# Reading a Nanobody Interface on a Streptomyces Antibiotic Biosynthesis Protein

A phenylalanine on a helix gives this site its character: in the starting model, several nanobody residues crowd against its ring, while charged and polar residues lie close by. The target is an antibiotic biosynthesis protein from an unclassified Streptomyces, and the binder is a nanobody. Every structure and every verdict on binding here is computed, inferred from a modelled interface and not measured at the bench.

Target sequence: MRTDGVTADRLGLRLCDDLSFDAWHSVGHRIIDVSESSAWWIGDWIIFGQQCYRTRYRDAIAGTQLDYQTLRNYAWVARKFDIARRRAELTFQHHMEVAALPPVEQDHWLDFAIKFGWSRNELRKQIKAAGESPEGTESQPDPEAYQLRLVLSQDRIRRWRAAARRQNLDLADWIANAVDKAAS

Starting nanobody sequence: QVKLEESGGGLVQAGGSLRLSCAASERISGLLAMAWFRQAPGAEREFVAVIMWKDGSTYYADSVKGRFTISRDNAKVTVYLQMNNLKREDTAVYFCAVHVRGSYSTGRSLFGYWGQGTQVTVSS

Here is the predicted structure of the unmutated complex.
């Protein structure tokens, strides 16, 4: 970005000592607008590129400085929300927290977050709490359900994730399948 | 159907305190949150406080933070609003409201079940 008295690069913004207040204010608004929208725009840009530019698409994403997983996450979230369903009052990260839910549930939680001023962390906490039974303070645990917690070395988790990826499975599904096979 | 019964309203001098109660007539399957709203004469109804039923987390409107405290009795399905340091601006009808998971429709109020309201009047 280059404006008279303003230069920017990857590491900073330089402002001349005699920059007018109006110029300073204008640059700030443009920076803030881009920053607040950028994850949505990257997601939308990737979706468009995948549809319209098949072979040239890879060259474009190579120049972004973002890693492959980040770009996939942005595109995935952007696919879940038509622009009309995106809440301007909330961040991209709020939408990410609910992106895996059905649309009615997405709208439900986003409207709660707006109403009560929740951060993305508060939203995450409340979704998790609601996933537990509302009767959990009085009701017995489901006798057919059991939670198992595993503490795994970094080496072991790396190997298991690699195995799960080779079979196109989430790690939890891969573990369950492996244990089921051993139990048969 | 769920019936909500508010109580504890009345007339109080500025700087005073009141405690509102709201009891549900029976246990509510899927209860996610209970809240207080208020409506001053000639104004739209506004949010005051909410308690999330599962973990007890509370959230408040900015205008009442530090003065009002929402609490609950889980066994009685009852929510309370302790109102301290009351101001003339707090004069309103106070409504209890409940959100039940699965009752939400996009574009509708998050809270589908309402009490009849209780009047709070703060005099100079």
């Amino acid at each position: 970005m280059r404006t008279d008295g303003v230069t920017a690069d990857r590491l900073g913004l330089r402002l001349c000592d005699d920059l007018s207040f109006d110029a300073w204010h204008s640059v700030g608004h443009r920076i803030i607008d881009v920053s607040e929208s950028s994850a949505w725009w990257i997601g939308d840009w990737i979706i468009f590129g995948q549809q319209c530019y098949r072979t040239r698409y890879r060259d474009a994403i190579a120049g972004t400085q973002l890693d492959y997983q980040t770009l996939r996450n942005y595109a995935w979230v952007a696919r879940k929300f038509d622009i009309a369903r995106r809440r301007a009052e909330l961040t991209f990260q709020h939408h990410m927290e609910v992106a895996a839910l059905p649309p009615v549930e997405q709208d439900h939680w986003l409207d709660f977050a707006i109403k009560f001023g929740w951060s993305r962390n508060e939203l995450r906490k409340q979704i998790k709490a609601a996933g537990e039974s509302p009767e959990g303070t009085e009701s017995q645990p489901d006798p057919e359900a059991y939670q198992l917690r595993l503490v795994l070395s970094q080496d072991r988790i790396r190997r298991w994730r690699a195995a799960a990826r080779r079979q196109n499975l989430d790690l939890a599904d891969w573990i369950a399948n492996a244990v089921d096979k051993a139990a048969s | 159907q769920v019936k909500l019964e508010e109580s504890g309203g009345g007339l109080v001098q500025a700087g005073g305190s009141l405690r509102l109660s709201c009891a549900a007539s029976e246990r509510i399957s899927g209860l996610l949150a209970m809240a207080w709203f208020r409506q001053a004469p000639g104004a739209e109804r506004e949010f005051v406080a909410v308690i999330m039923w599962k973990d007890g987390s509370t959230y408040y409107a900015d205008s009442v933070k530090g003065r009002f405290t929402i609490s609950r009795d889980n066994a009685k399905v009852t929510v309370y609003l302790q109102m301290n340091n009351l101001k003339r601006e707090d004069t309103a009808v106070y409504f209890c409201a409940v959100h039940v998971r699965g009752s939400y429709s996009t574009g509708r109020s998050l809270f589908g079940y309402w009490g009849q309201g209780t009047q709070v009047t703060v005099s100079s």

That phenylalanine is the target's Phe116. In the starting model, the nanobody's Phe47, Val50, Tyr59 and Phe111 pack against it. Its CDR2 also reaches the target's Trp118, Lys125, Gln126 and Ala129. From CDR3, Arg101 forms a salt bridge with the target's Glu105, while His99, Tyr104 and Leu110 lie along the helix that carries the target's His108, Asp111 and Phe112. Each mutant below is compared with the working design, the best version so far, and replaces it only if predicted to bind better.

## The CDR3 loop along the His108 helix

Tell me what Tyr104Asn, in CDR3 of the starting design, does to predicted affinity for the target.

It raises it, by a large margin, and the mutant becomes the working design. The old tyrosine packs on the target's Asp107, His108 and Asp111 and hydrogen-bonds to Asp111. The new asparagine only grazes the target's Val104. The gain therefore lies elsewhere: the pose shifts, the nanobody's Leu32 now packs on the target's Trp109, and its Leu110 reaches His108. Perhaps the smaller side chain lets the loop settle closer, though the contacts do not prove it.

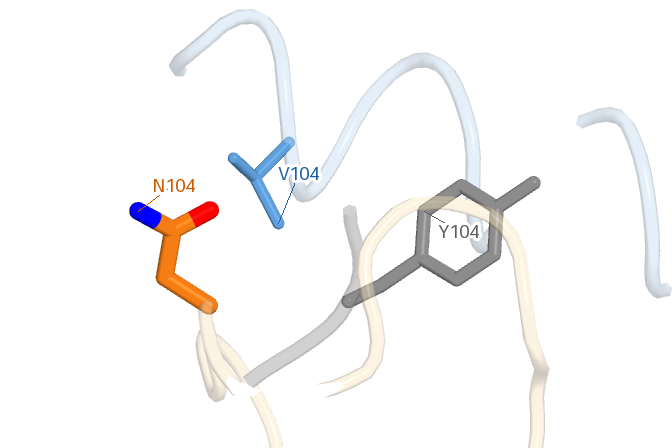
Close-up of Tyr104Asn, with the old binder laid onto the new pose: old side chain gray, new one orange, target residue Val104 blue. Dashes in these pictures mark polar contacts in a single prediction; some don't hold up in repeat predictions, and the text doesn't count them.

Is it true, as a colleague thinks, that the His99Leu variant binds the target more poorly than the working design?

Yes, the colleague is probably right, and the predicted loss is large; the substitution is dropped. The nanobody's His99 packs on the target's His108 and Phe112. With leucine, the model finds no placement it can trust, so there are no new contacts to read. Leucine is greasy enough for Phe112 but has neither the ring nor the polarity of histidine, which may matter beside His108.

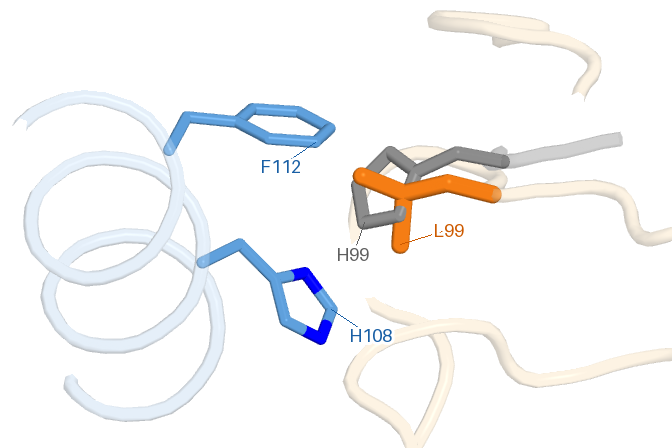
Close-up of His99Leu with target residues His108 and Phe112.

After Thr106Ser in CDR3, is binding to the target expected to go down?

No, it is expected to stay about level, and the working design is kept. Neither the threonine nor the serine holds a steady contact with the target. The two side chains are both small and carry a hydroxyl, so a swap at a position that does no visible work plausibly changes little.

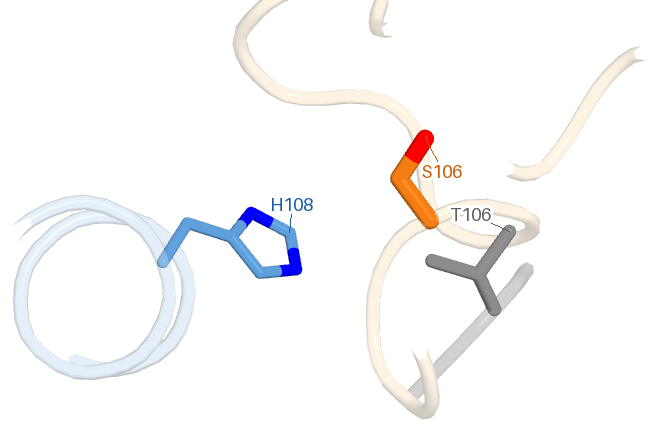
Close-up of Thr106Ser with target residue His108.

Rate Leu110His as a modification to the working design's binding.

Harmful, most likely, and severely so; leucine stays. The nanobody's Leu110 packs on the target's His108, Asp111 and Phe112. Histidine keeps all of that packing and adds hydrogen bonds to His108 and Asp111, yet the prediction falls. Elsewhere, the nanobody's Leu32 loses its packing on Trp109 and Phe112, and Arg101 no longer packs on Glu105. A likely reason is that a polar ring suits this partly greasy spot less well than leucine does.

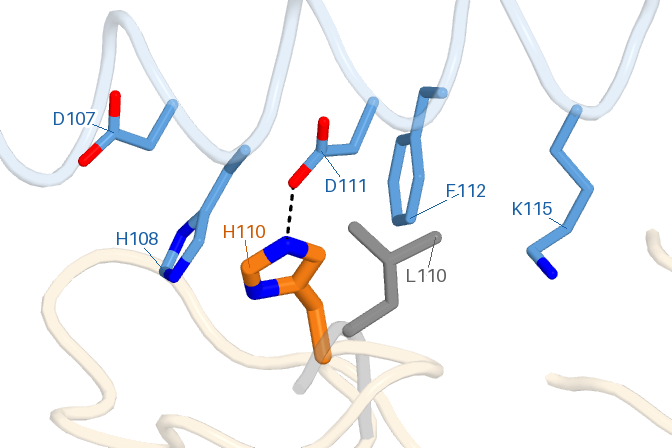
Close-up of Leu110His with target residues Asp107, His108, Asp111, Phe112 and Lys115.

## CDR1 and its CDR3 neighbors

Tell me what Ala33Gly, in CDR1, does to predicted affinity for the target.

It lowers it, by a wide margin, so alanine is retained. The nanobody's Ala33 makes only slight contact with the target's Phe112, and the glycine mutant has no reliable modelled pose. So small a contact does not explain so large a drop. Glycine's extra flexibility may disturb the loop, but that is a guess.

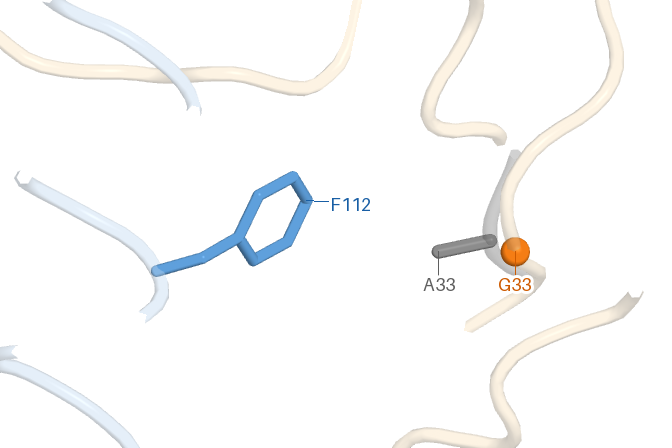
Close-up of Ala33Gly, with the variant laid onto the earlier design's pose, and target residue Phe112.

Is it true, as a colleague thinks, that the Gly30Asn + Asn104Glu + Thr106Tyr variant binds the target more poorly than the working design?

No, it is predicted to bind better, by a clear margin, and it becomes the new working design. In CDR1, residue 30 goes from no steady contact to packing on the target's Pro134. In CDR3, Glu104 still makes only light contact, now with the target's His108 as well as Val104. Tyr106 packs on His108, and its backbone hydrogen-bonds to the same residue, where threonine had no steady contact. The tyrosine's broad aromatic surface may help, but the three substitutions arrive together and none can be credited alone.

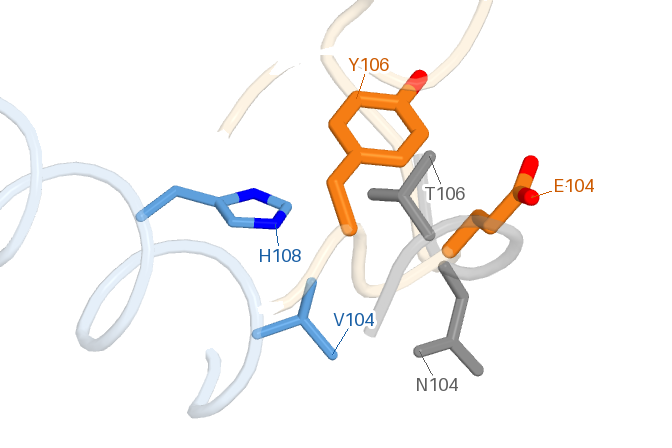
Close-up of Thr106Tyr and Asn104Glu with target residues Val104 and His108.

## Tyr59 of CDR2 and the far end of CDR3

After Tyr59Phe + Gly102Pro + Phe111Ile, is binding to the target expected to go down?

Yes, a long way down, and none of the three is kept. In the working design, the nanobody's Tyr59 packs on the target's Phe116 and Trp118 and hydrogen-bonds to Trp118 and Glu122. Gly102 and Phe111 make only light contacts, Phe111 with Phe112. The mutant has no dependable modelled pose. Phenylalanine lacks the hydroxyl of tyrosine, so lost hydrogen bonding may contribute; the stiff proline could matter as much, and the mutant cannot separate them.

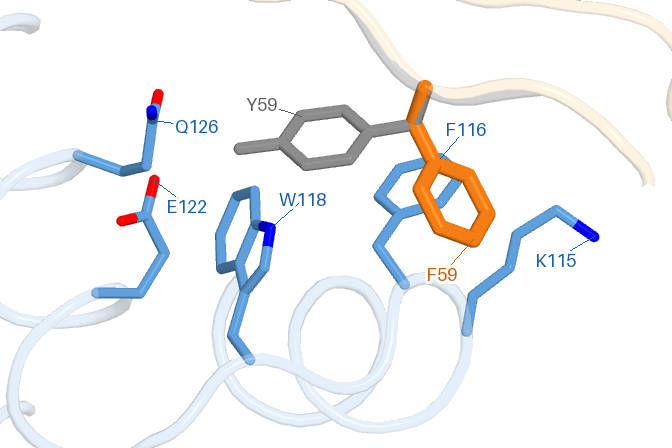
Close-up of Tyr59Phe, with the variant laid onto the earlier design's pose, and target residues Lys115, Phe116, Trp118, Glu122 and Gln126.

## The CDR3 stretch from His99 to Leu110

Rate Gly102Lys + Tyr106Gln + Leu110Val as a modification to the working design's binding.

Harmful, most likely, and by a large margin; the working design stands. Lys102 barely meets the target's Glu105 despite their opposite charges. Gln106 loses the tyrosine's packing and backbone hydrogen bond at the target's His108. Val110 still packs on Asp111 and Phe112 but no longer on His108 or Lys115. Smaller or less aromatic side chains probably cover the helix less well, though the blame cannot be divided among the three.

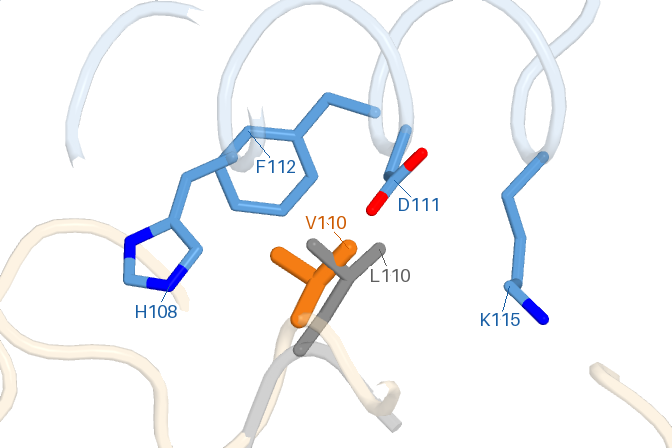
Close-up of Leu110Val with target residues His108, Asp111, Phe112 and Lys115.

Tell me what His99Tyr does to predicted affinity for the target.

It lowers it, severely, and histidine stays. This is a puzzle, because the nanobody's Tyr99 still packs on the target's His108 and Phe112 and even gains a hydrogen bond to His108. Losses appear elsewhere: Asn30 leaves Pro134, and the backbone of Tyr106 gives up its hydrogen bond to His108. Tyrosine is larger than histidine, so it may push its neighbors out of place.

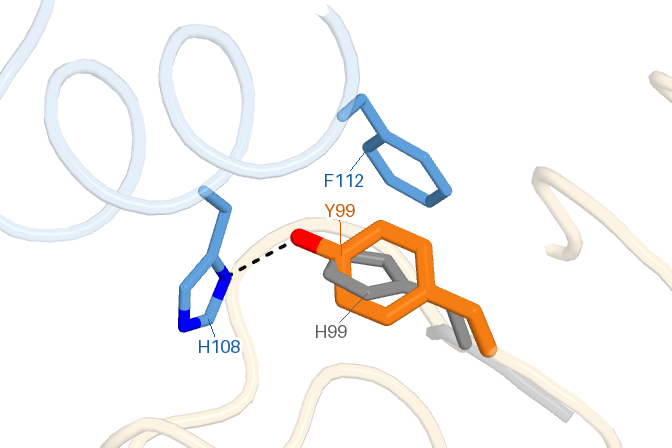
Close-up of His99Tyr with target residues His108 and Phe112.

Is it true, as a colleague thinks, that the Ser103Thr variant binds the target more poorly than the working design?

No, binding is predicted to be comparable, and the substitution is not carried forward. The nanobody's Ser103 lightly touches the target's Val104 and Glu135, whereas Thr103 packs on Glu135. The extra methyl group seems to add too little at this spot to alter the prediction.

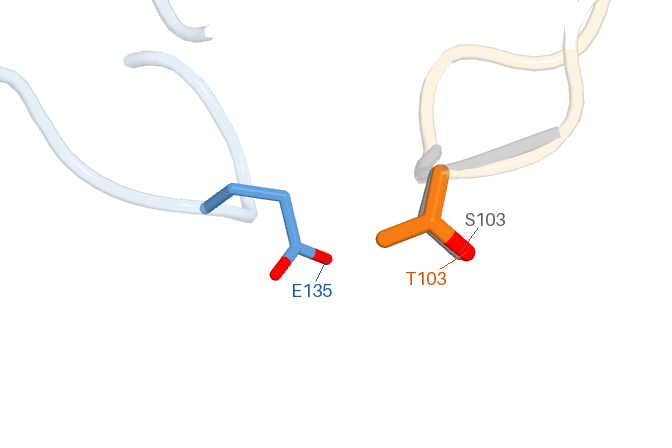
Close-up of Ser103Thr with target residue Glu135.

## The CDR2 edge at Gln126, with CDR3 alongside

After Asp55Thr + Ser103Gly + Phe111Tyr, is binding to the target expected to go down?

Yes, it is expected to weaken plainly, and the working design is unchanged. The nanobody's Asp55 hydrogen-bonds to the target's Gln126 and packs on Ala129. Thr55 keeps the hydrogen bond but packs on Gln126 instead. Gly103 has no steady contact, and Tyr111 touches Phe112 and Phe116 only lightly. The pose also shifts, costing Asn30 its packing on Pro134 and Arg101 its hydrogen bond to the backbone of Gly131. Those losses may account for the decline, but no single substitution can be held responsible.

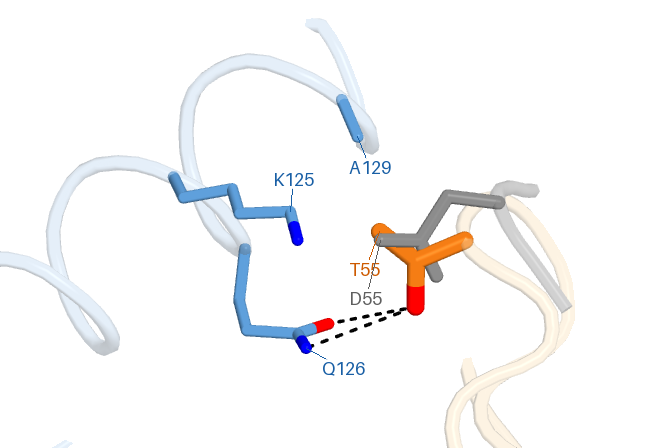
Close-up of Asp55Thr with target residues Lys125, Gln126 and Ala129.

Rate Gly102Asn + Ser105Gly + Leu110Ile as a modification to the working design's binding.

Harmful, most likely, and strongly so; all three are set aside. Ile110 still packs on the target's Asp111, Phe112 and Lys115 but leaves His108. Asn102 and Gly105 have no steady contact where glycine and serine had slight ones. Arg101 also loses its hydrogen bond to the backbone of Gly131. Isoleucine is as greasy as leucine but differently branched, so shape may matter here, although the other two changes cloud the inference.

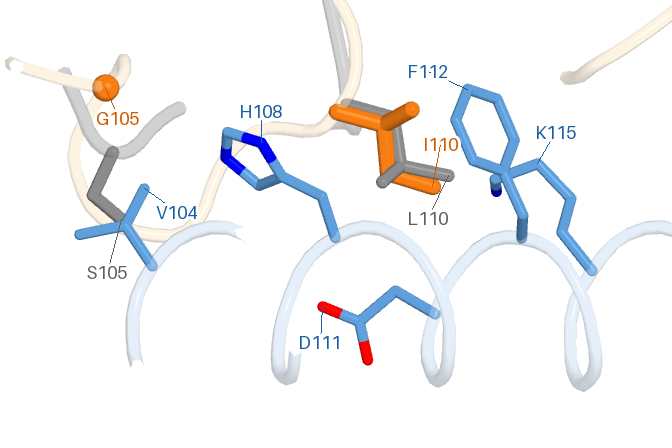
Close-up of Leu110Ile and Ser105Gly with target residues Val104, His108, Asp111, Phe112 and Lys115.

Tell me what Asp55Gly + Tyr106Arg + Arg108Thr does to predicted affinity for the target.

It lowers it, plainly though not drastically, and the working design holds its place. Gly55 loses the hydrogen bond to the target's Gln126 and only brushes Ala129. Arg106 finds no steady contact in place of the tyrosine's hold on His108. Thr108 does remove a positive charge that sits near the target's Arg87, which ought to be favorable, but any such benefit does not offset the rest. Glycine has no side chain with which to replace the aspartate's polar contact, a plausible part of the loss.

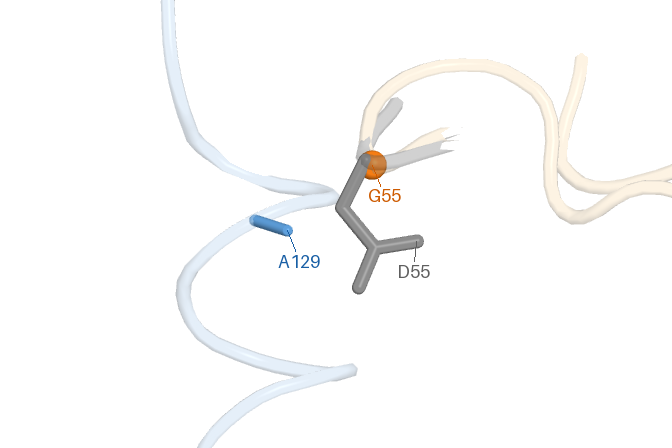
Close-up of Asp55Gly, with the old binder laid onto the new pose, and target residue Ala129.

## CDR2 and CDR3 together

Is it true, as a colleague thinks, that the Ser57Thr + His99Tyr + Glu104Asn variant binds the target more poorly than the working design?

Yes, the colleague is most likely right, and the predicted drop is large; nothing is carried forward. In the working design, the nanobody's Ser57 hydrogen-bonds to the target's Gln126, His99 packs on His108 and Phe112, and Glu104 makes light contact with Val104 and His108. The mutant yields no pose worth reading. The larger ring at 99 is a reasonable suspect, since His99Tyr is also predicted to be harmful alone, but the other two remain untested singly here.

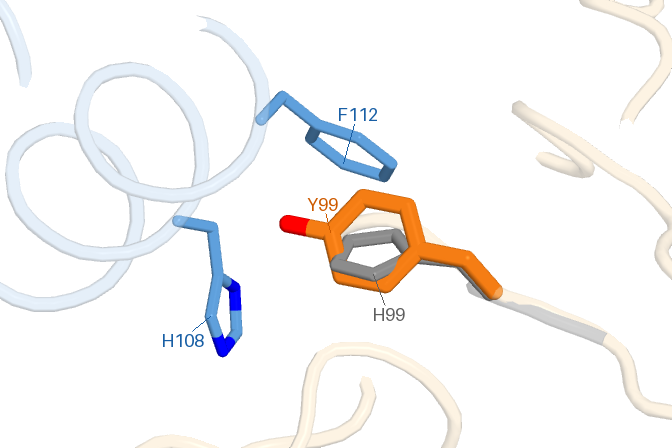
Close-up of His99Tyr, with the variant laid onto the earlier design's pose, and target residues His108 and Phe112.

After Tyr59Gly + Arg101Ser + Gly102Pro, is binding to the target expected to go down?

Yes, far down, and the working design is kept. Tyr59 brings its packing on the target's Phe116 and Trp118 and its hydrogen bonds to Trp118 and Glu122. Arg101 brings a salt bridge with Glu105, hydrogen bonds to the backbone of Ala130 and Gly131, and packing on Pro134. The model cannot place the mutant with confidence. Serine carries no charge to pair with Glu105, and glycine has no aromatic ring, so both losses probably hurt, in proportions that stay unknown.

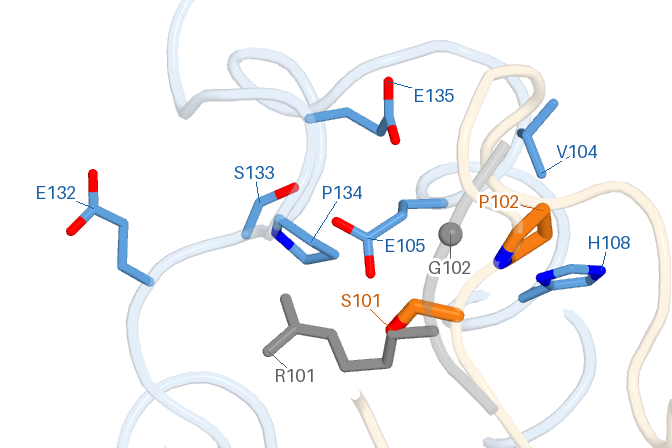
Close-up of Arg101Ser and Gly102Pro, with the variant laid onto the earlier design's pose, and target residues Val104, Glu105, His108, Glu132, Ser133, Pro134 and Glu135.

Rate Glu104Asp + Tyr106Phe + Leu110Phe as a modification to the working design's binding.

Harmful, most likely, and heavily so; the substitutions are rejected. Glu104 touches the target lightly, Tyr106 packs on His108, and Leu110 packs on His108, Asp111, Phe112 and Lys115. No trustworthy pose emerges for the mutant. Phenylalanine is bulkier than leucine and may not fit at 110, but the combination leaves that unproven.

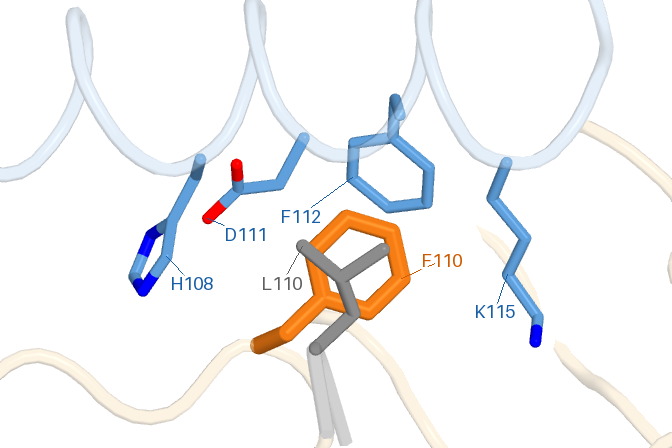
Close-up of Leu110Phe, with the variant laid onto the earlier design's pose, and target residues His108, Asp111, Phe112 and Lys115.

Tell me what Val50Leu, in CDR2, does to predicted affinity for the target.

It leaves it about unchanged, so valine stays. The nanobody's Val50 packs on the target's Phe116; Leu50 packs on Phe112 as well. Both side chains are greasy and suit these rings, and the added reach seems to bring no clear benefit.

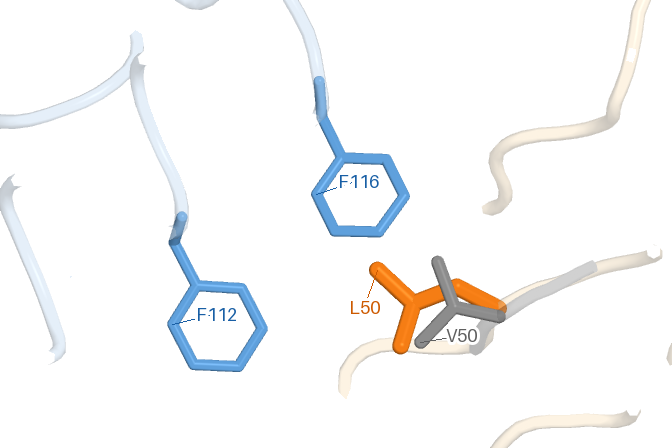
Close-up of Val50Leu with target residues Phe112 and Phe116.

## The best design

The best design overall is the one carrying Gly30Asn + Tyr104Glu + Thr106Tyr relative to the start. It is predicted to bind far better than the starting nanobody, with moderate confidence in its modelled interface.

Final nanobody sequence: QVKLEESGGGLVQAGGSLRLSCAASERISNLLAMAWFRQAPGAEREFVAVIMWKDGSTYYADSVKGRFTISRDNAKVTVYLQMNNLKREDTAVYFCAVHVRGSESYGRSLFGYWGQGTQVTVSS

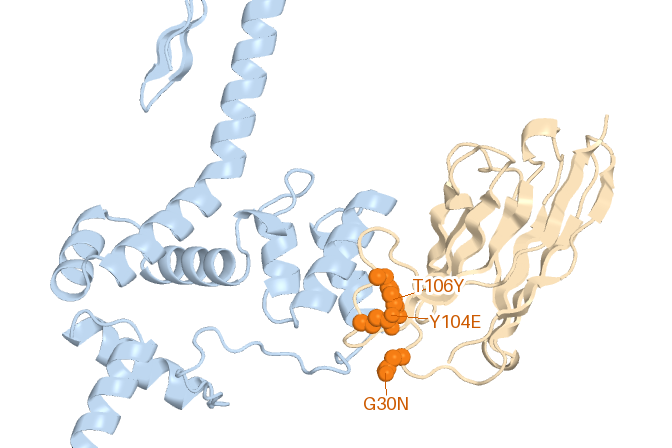
The whole final complex, with the target pale blue, the binder pale orange and the side chains that differ from the start shown as orange spheres.

## What this target wants from a binder

The predictions favor a greasy and aromatic core with polar contacts around it. Against the target's Phe116, the nanobody offers Phe47, Val50 and Tyr59; position 50 appears to accept either valine or leucine. At 59, tyrosine combines packing with hydrogen bonds to Trp118 and Glu122, and both mutants that replace it fare badly, though always with other changes.

Along the target's His108 helix, position 99 favors histidine: leucine and the larger tyrosine are each predicted to be costly alone. Position 110 favors leucine. Histidine is harmful there by itself, while valine, isoleucine and phenylalanine appear only in losing combinations. At 106, tyrosine belongs to the improved trio, and glutamine, arginine and phenylalanine occur only in weaker mutants, so it is the sensible but unproven choice. At 104, giving up the original tyrosine is the clearest single gain.

Around the edge, the predictions favor keeping a positive charge at 101 for the target's Glu105 and a polar side chain at 55 for Gln126, although neither is tested alone. Alanine at 33 is worth keeping even though it scarcely touches the target. Glycine at 102 is best left alone, since proline, lysine and asparagine all appear in poor company. Above all, extra contacts are no guarantee: His99Tyr and Leu110His both gain hydrogen bonds and are still predicted to bind far more weakly.